Designing a small binder for spermidine acetyltransferase

The chemical problem at this site on spermidine acetyltransferase is a mixed surface. Its helices display aromatic and aliphatic side chains alongside amides, hydroxyls and a few charges from nearby loops. A binder has to cover the greasy parts while leaving the polar groups with a partner or with water. All the structures and outcomes we discuss are computational predictions rather than experimental measurements.

The target sequence is: MIRLEAITKDNFQECIYLDIEEDQKKFVAANIYSIAGAYVALTNKDFIPMIYAIYYKDIMVGFIAMSYELENGAYYYDVYRFMIDKRYQNKGYGKEALQKALEIIRTYPHGKASVVKVIYTKDNLKAKKIYESIGFKDTGSVNSDGEIIAQLHL

We start from this 87-residue minibinder: MKKMNREEFKKFAIENLEEVIKIIAKTMPELAEQMKDFKENHPEELDKFIDEGFPLDDPKEGVVLFIAMIMYYVLTGELPNPEDFLQ

Predicted structure:
């Protein structure tokens, strides 16, 4: 059973070291960058972050970062970072984690919204498959970097 | 938002760092203390990290990089490579 846990002093170190092989310290930096972004967003009131470690039993297998944002007069939820540690990939944990994240979002913890959005590169076929299996649909739009914008109606 | 000169960016970055430390202290007081110690006692590294964030087009992204590099340094004890954060 997948569960989502808040990031705390007791699990923070483990979370930033997800996906780390001995010679790939840049993944630690990427995880830290996402978490720092959440704190800066809180300071500047840019969006409301919702960040969780993903557990299978007592093993941290990934993390997911979401937000509640306002754009063009409409609020929405967004998944802006989602990763499963390579040691635990291809076990269905990603799909289950996103389903649990949607359960949280549907309680509208920060307010009502009509959609959840994700952005992924067109060559990220693994992310595309997971999002489609849950019900995300491409909007037909891309962002300025050419990334596909997909959404799911709440 | 208009571009900042280096001194304006440094002020903005340090103000954000101070607020981030306060927020972190609520749930992770040891990390907050390490970041505060860095801010007070590592002025050369602080200036170096400001200079890595300053060239970014969006000042808020520059501050995120600045703070991420501080967190990396205090948590790992190793000097960050800024290119690793922007992937």
């Amino acid at each position: 059973m997948i569960r989502l846990e808040a990031i705390t002093k007791d699990n923070f170190q483990e979370c930033i070291y997800l996906d780390i092989e001995e010679d790939q310290k840049k993944f630690v930096a990427a995880n830290i960058y996402s978490i720092a972004g959440a704190y800066v967003a809180l300071t500047n009131k840019d969006f409301i972050p919702m960040i969780y470690a993903i557990y299978y039993k007592d093993i941290m297998v990934g993390f997911i970062a979401m937000s509640y944002e306002l754009e063009n007069g409409a609020y929405y939820y967004d998944v802006y970072r989602f990763m499963i540690d390579k040691r635990y990939q291809n076990k269905g944990y990603g799909k289950e984690a996103l389903q649990k994240a949607l359960e949280i979002i549907r309680t509208y913890p920060h307010g009502k919204a009509s959609v959840v959005k994700v952005i992924y590169t067109k060559d990220n076929l693994k992310a595309k498959k997971i999002y489609e299996s849950i019900g995300f649909k491409d909007t037909g739009s891309v962002n300025s970097d050419g990334e596909i914008i997909a959404q799911l109606h709440l | 938002m208009k571009k900042m000169n280096r001194e304006e960016f440094k002020k903005f970055a340090i103000e954000n760092l101070e607020e981030v430390i306060k927020i972190i202290a609520k749930t992770m007081p040891e990390l907050a203390e390490q970041m505060k110690d860095f801010k007070e006692n590592h002025p050369e590294e602080l200036d170096k990290f400001i200079d890595e964030g300053f060239p970014l087009d969006d000042p808020k992204e520059g501050v995120v990089l600045f703070i991420a590099m501080i967190m990396y340094y205090v948590l790992t004890g190793e000097l960050p490579n800024p290119e690793d954060f922007l992937q």

The binder meets the target mainly through its first and fourth helices. Every change is made in the binder, and each variant is built on and compared with the baseline, the best design up to that point.

1. We begin with I24->K, V64->I and L75->E. Originally, I24 rests on target Y39, V64 nestles among target Y33, A36, G37 and V40, and L75 covers target F12 and I16. The variant scores far below the baseline, with no reliable placement on the target. Charges at two greasy contacts could be responsible, as could crowding at position 64.

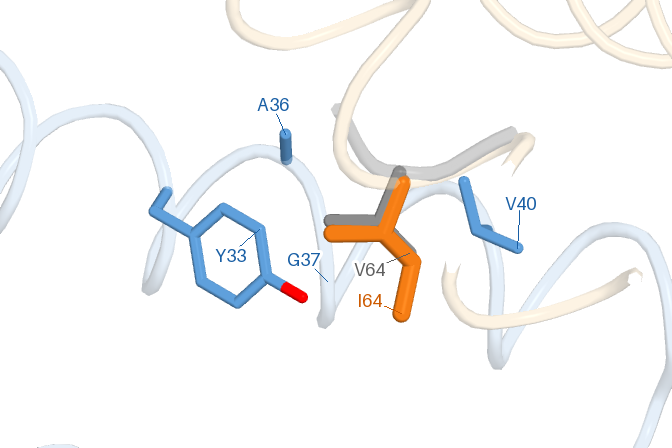
V64->I beside target Y33, A36, G37 and V40, with the old side chain gray, the new one orange and target residues blue. Only one of the repeated predictions is pictured each time, with dashes for its possible hydrogen bonds; a bond that most other predictions lack is treated as absent in the text.

2. Y72->V shrinks a fourth-helix residue that touches target V28 and I32. The change is predicted to stabilize the complex, and we carry it forward. Valine keeps the I32 contact, while binder M71 trades target F12 for Y39 and binder E78 loses its salt bridge to target K25. Perhaps the smaller side chain lets the helix settle more comfortably.

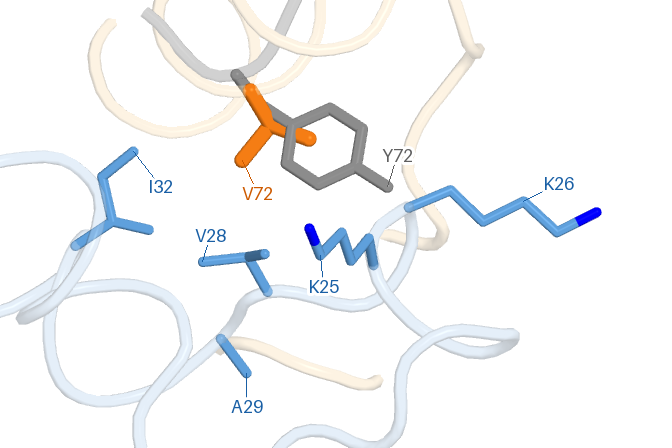
Y72->V with target K25, K26, V28, A29 and I32.

3. In the first helix, N16 hydrogen-bonds to target N44. What does N16->F do? It is strongly disfavored by the calculation, which finds no trustworthy pose. Phenylalanine cannot replace that bond, and its ring may be too bulky for this polar edge.

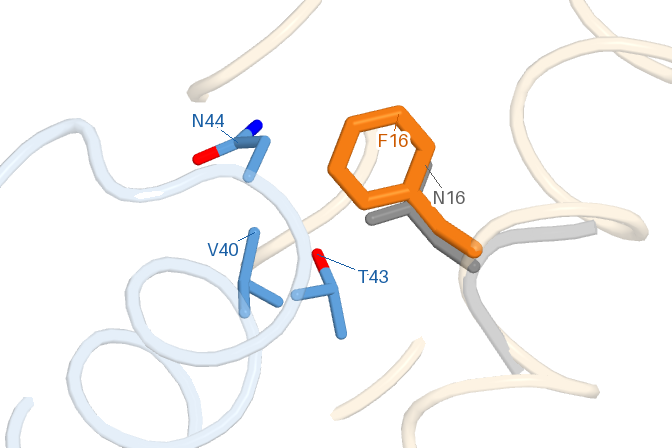
N16->F with target V40, T43 and N44.

4. Now we pair K60->R with E61->Y. K60 lies against target N44 and forms a salt bridge with target D46, while E61 only grazes target Y33. The pair is predicted to be very harmful, and the binder's position becomes uncertain. Arginine preserves the charge, so added bulk is a possible cause, though we cannot say at which position.

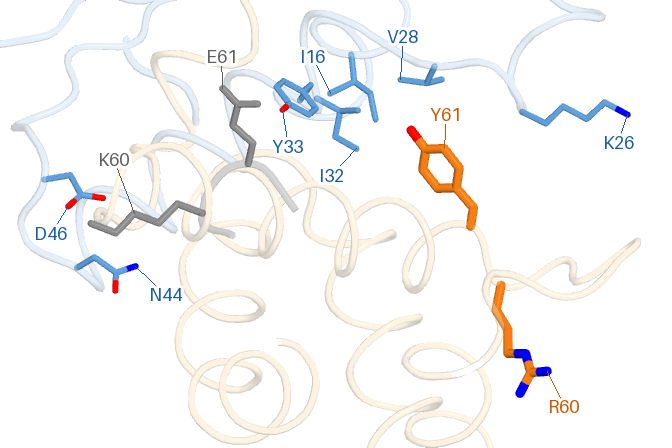
K60->R and E61->Y, laid onto the earlier design's pose, with target residues including Y33, N44 and D46.

5. This variant combines M28->D, V64->T and the reversal V72->Y. M28, in a loop, spans target T8, K9, F12 and Y39; V64 sits by target A36 and G37 and reaches Y33 and V40; V72 touches target I32. The result scores below the baseline. Aspartate merely brushes target F12 and Q13, threonine loses V40, and tyrosine regains target V28. Lost nonpolar cover probably contributes, along with undoing an earlier gain.

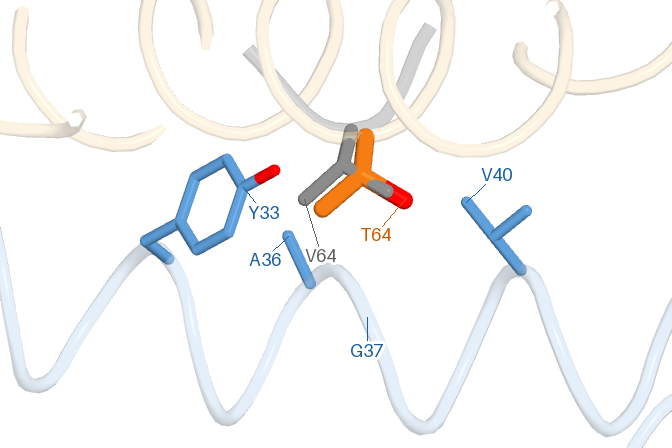
V64->T with target Y33, A36, G37 and V40.

6. V63->Y puts a ring where valine touches target V40. The change is predicted to be harmless but brings no gain, so valine stays. Tyrosine keeps the V40 contact, and binder T27 gains a hydrogen bond to target Y39 while binder N16 loses its bond to target N44. These shifts may roughly cancel.

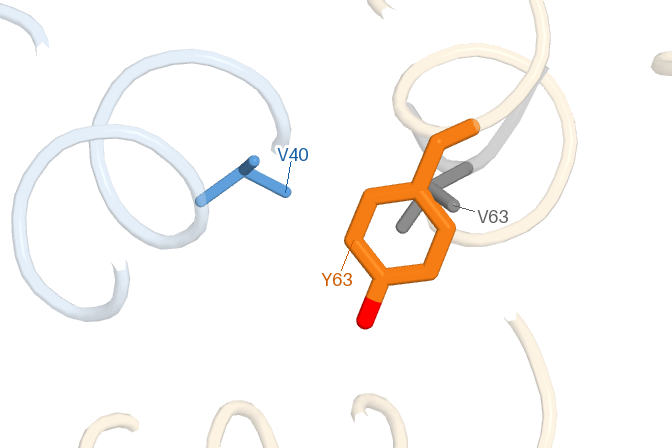
V63->Y with target V40.

7. Next come I23->L, I24->A and M28->L. All three old residues touch target Y39, with I23 also reaching target L42 and M28 reaching target T8, K9 and F12. This variant is predicted to bind more tightly and becomes the baseline. Each new residue still meets Y39, the L42 and K9 contacts drop away, and binder T27 hydrogen-bonds to Y39. A better fit around that tyrosine is plausible, but the credit belongs to the set.

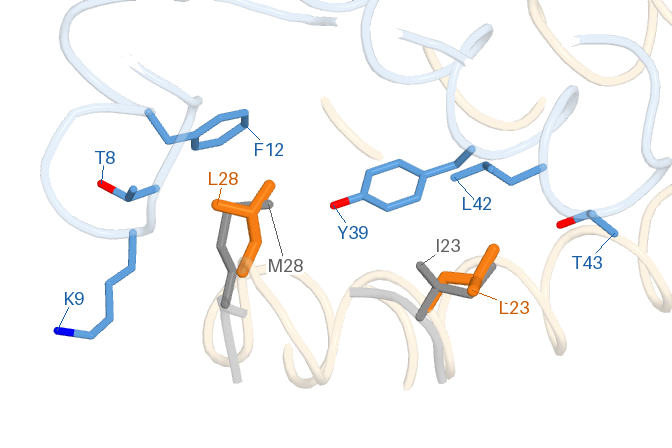
M28->L and I23->L with target T8, K9, F12, Y39, L42 and T43.

8. We try N16->Q, K60->E and V64->T, altering the partners of target N44, of target D46 and of the target patch from Y33 to V40. Together they are predicted to destabilize the complex severely. Glutamine hydrogen-bonds to both T43 and N44 on the target, but glutamate brings its negative charge close to D46, and threonine again misses V40. Repulsion and poorer packing likely outweigh the added bonding.

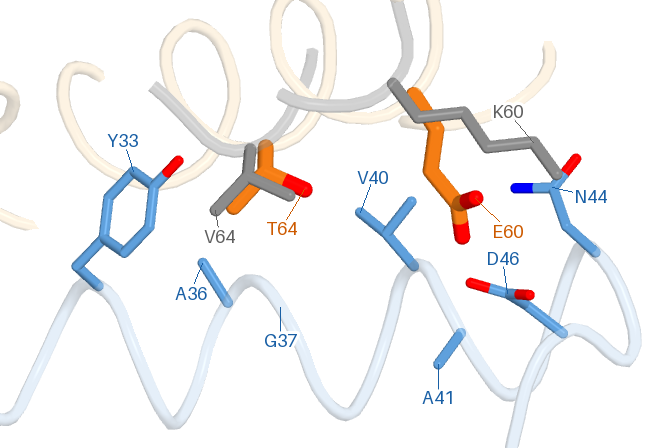
V64->T and K60->E with target residues including A36, G37, V40, N44 and D46.

9. L23->P and L31->P replace leucines in the first and second helices that contact target Y39 and F12, respectively. The calculation strongly disfavors the pair and gives no dependable complex. Proline lacks the backbone NH that a helix uses for hydrogen bonding, so the binder's own fold may suffer.

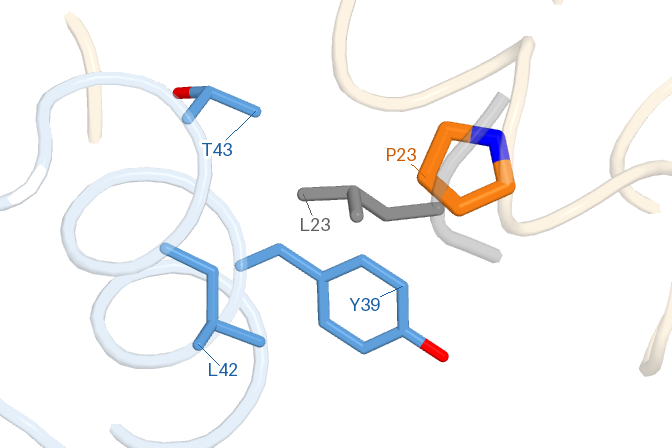
L23->P with target Y39, L42 and T43.

10. L75->R alters the fourth-helix leucine that leans on target F12. Predicted binding is much weaker. Arginine instead touches and hydrogen-bonds to target Q13, the binder shifts, and its T27 loses the bond to target Y39. A polar contact seems a poor exchange for covering F12.

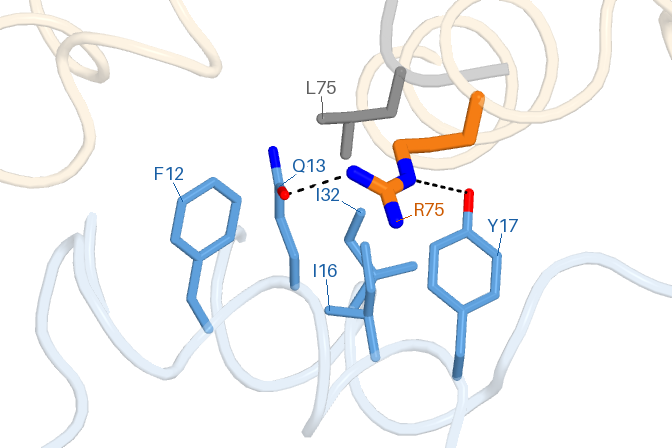
L75->R with target F12, Q13, I16, Y17 and I32.

11. A24->I restores the original residue where alanine meets target Y39. It scores about level with the baseline, and we keep alanine. Isoleucine also touches Y39, though binder L28 and M71 lose their contacts with that ring. This suggests that the gain in variant 7 owes more to position 23, position 28 or both.

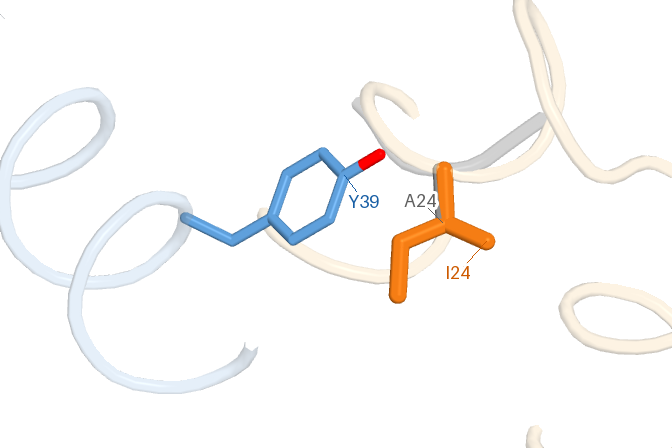
A24->I with target Y39.

12. V64->Y and L75->W introduce aromatic rings in place of the valine facing target A36 and G37 and the leucine on target F12. The combination is predicted to be very harmful, leaving no credible binding arrangement. Valine already lies close to the target helix, so tyrosine may have no room, although this pair cannot establish which change is at fault.

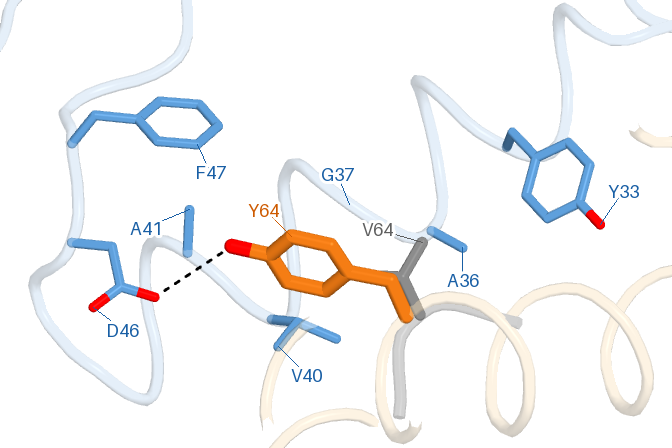
V64->Y with target residues including Y33, A36, G37 and V40.

13. With E19->G and K60->L, we replace a glutamate that touches target T43 and the lysine that meets target N44 and D46. The pair is favored by the calculation, and both changes carry forward. Glycine hardly reaches T43, leucine keeps N44 without the salt bridge, and binder V20 and I67 gain contact with target V40. Closer nonpolar packing may more than repay the lost ion pair, but neither change is tested alone.

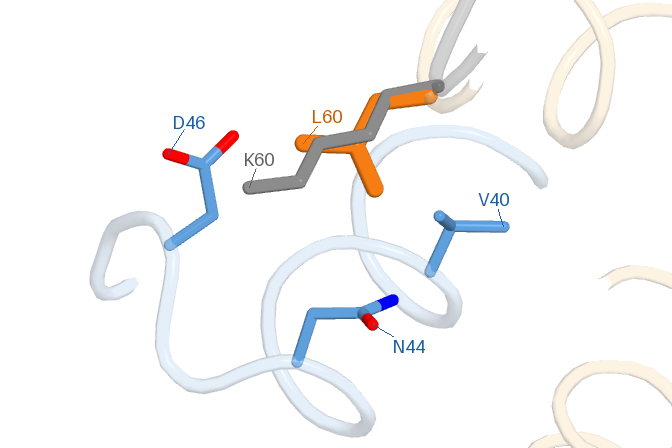
K60->L with target V40, N44 and D46.

14. E61->Q and A68->L both concern target Y33, which E61 skims and A68 lies against. The variant scores far below the baseline and cannot be placed with confidence. Glutamine is close to glutamate in size, so the likelier explanation is that leucine overfills the space at position 68.

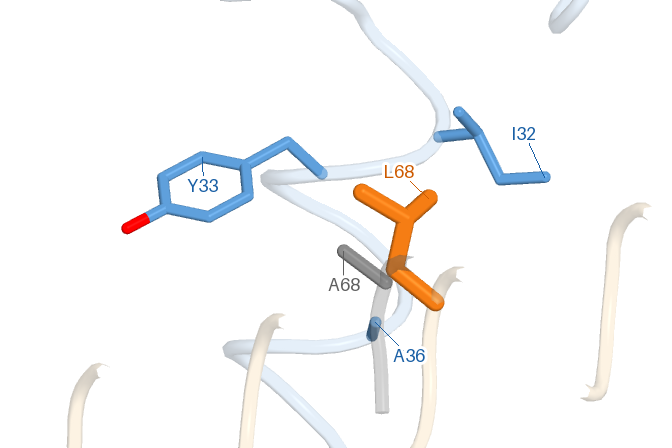
A68->L with target I32, Y33 and A36.

15. Consider L28->V, A68->D and E78->D. L28 covers target T8, F12 and Y39, A68 touches target Y33, and the loop residue E78 has no lasting partner on the target. The trio is predicted to bind far more weakly. Valine retains only F12, D68 hydrogen-bonds to the Y33 backbone, and D78 touches target K26. The shorter reach at 28 and a partly buried charge at 68 are both possible costs.

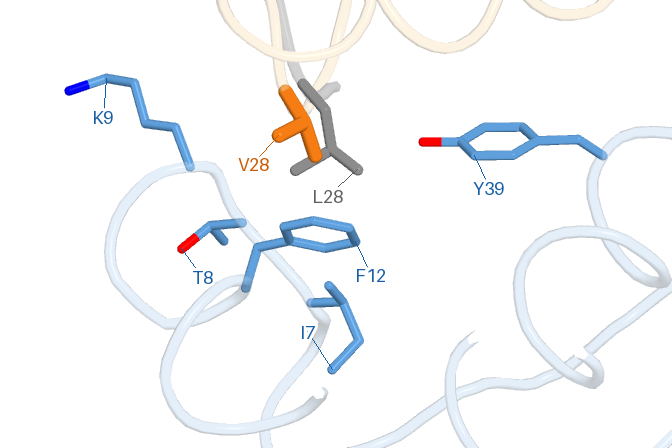
L28->V with target I7, T8, K9, F12 and Y39.

16. Here we make L28->F, L31->I and A68->L. Both old leucines contact target F12, and the alanine sits against target Y33. The changes are predicted to destabilize the complex greatly, and no convincing pose emerges. Sharing A68->L with variant 14 strengthens the suspicion of crowding there, and leaves the other changes hard to judge.

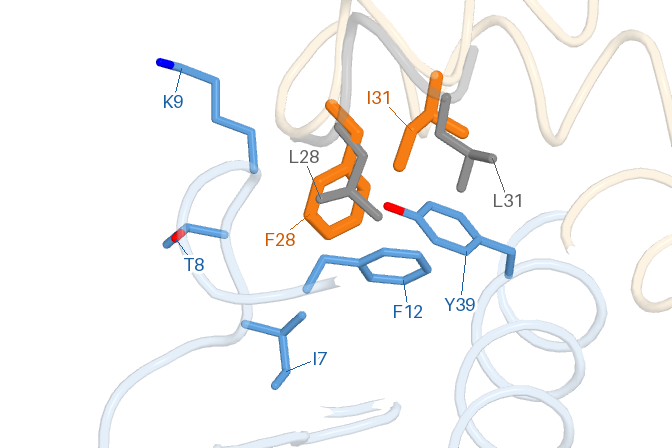
L28->F and L31->I with target I7, T8, K9, F12 and Y39.

17. T27->N and L65->V change a threonine that hydrogen-bonds to target Y39 and a leucine at the fringe of target Y33. The calculation is essentially indifferent, so the baseline stands. Asparagine keeps the hydrogen bond and valine remains marginal, which probably explains why so little changes.

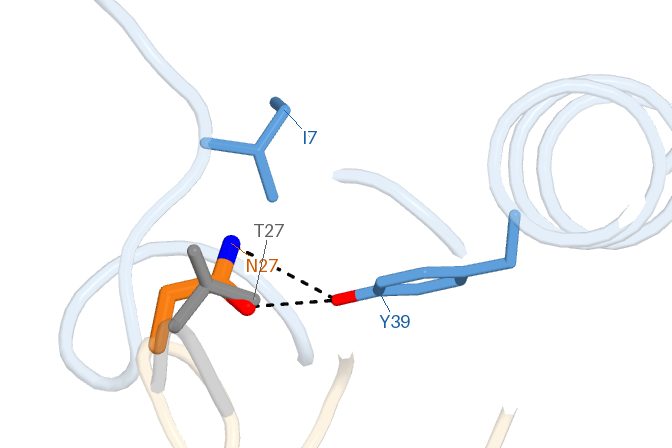
T27->N with target I7 and Y39.

18. A24->F, L75->W and T76->F place rings where the old residues touch target Y39, touch target F12 and graze target Y17, respectively. The variant scores about the same as the baseline and is not adopted. F24 adds target I35, W75 keeps F12 and hydrogen-bonds to target Q13, and F76 meets target I16, Y17 and F27. Binder L28 and M71 lose target Y39, possibly offsetting those gains. Since tryptophan is tolerated here, V64->Y becomes the stronger suspect in variant 12.

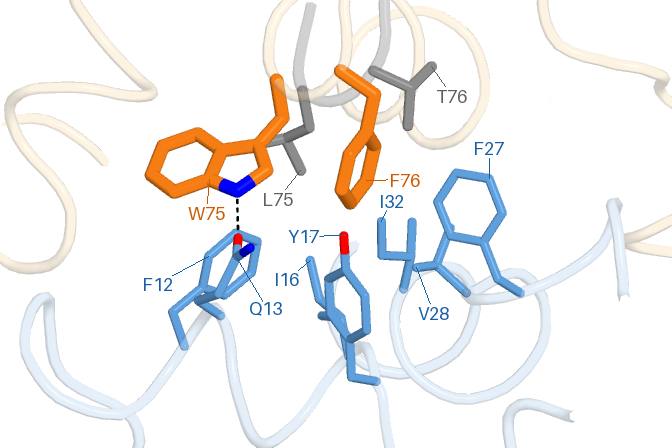
L75->W and T76->F with target residues including F12, Q13, I16, Y17 and F27.

The best design overall is variant 13, which carries E19->G, I23->L, I24->A, M28->L, K60->L and Y72->V. It scores far above the starting design, and its interface is predicted with confidence.

Its sequence is: MKKMNREEFKKFAIENLEGVIKLAAKTLPELAEQMKDFKENHPEELDKFIDEGFPLDDPLEGVVLFIAMIMVYVLTGELPNPEDFLQ

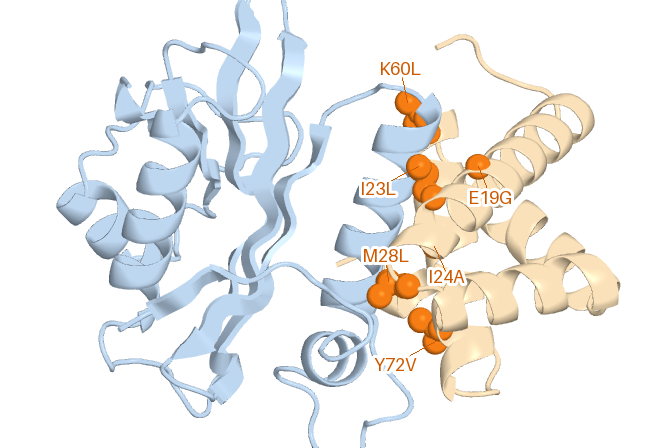
The final complex, with the target pale blue, the binder pale orange and side chains that differ from the start as orange spheres.

So what does this target want? The predictions favor a close, largely nonpolar fit over its F12, I32, Y33, A36, Y39 and V40. Binder V20, L23, A24, L28 and M71 surround Y39, while L28, L31 and L75 cover F12. Along the fourth helix, V63, V64 and I67 meet V40, and valine is preferred to tyrosine at position 72, beside target I32. Valine at 64 and alanine at 68 appear to suit tight spaces, although every replacement there comes with other changes. Positions 24, 63 and 75 can accept rings without a clear gain.

At the polar edges, the predictions favor keeping a hydrogen-bonding side chain at binder position 16, for target N44, and accept threonine or asparagine at 27, for target Y39. The salt bridge to target D46 appears dispensable, with leucine at 60 favored in company with glycine at 19. The things to avoid, on this computed evidence, are charges on the nonpolar contacts, an acid next to target D46, extra bulk at binder positions 64 and 68, and prolines within the helices. Added contacts alone do not ensure tighter predicted binding, and the favored variants here all use side chains of similar or smaller size.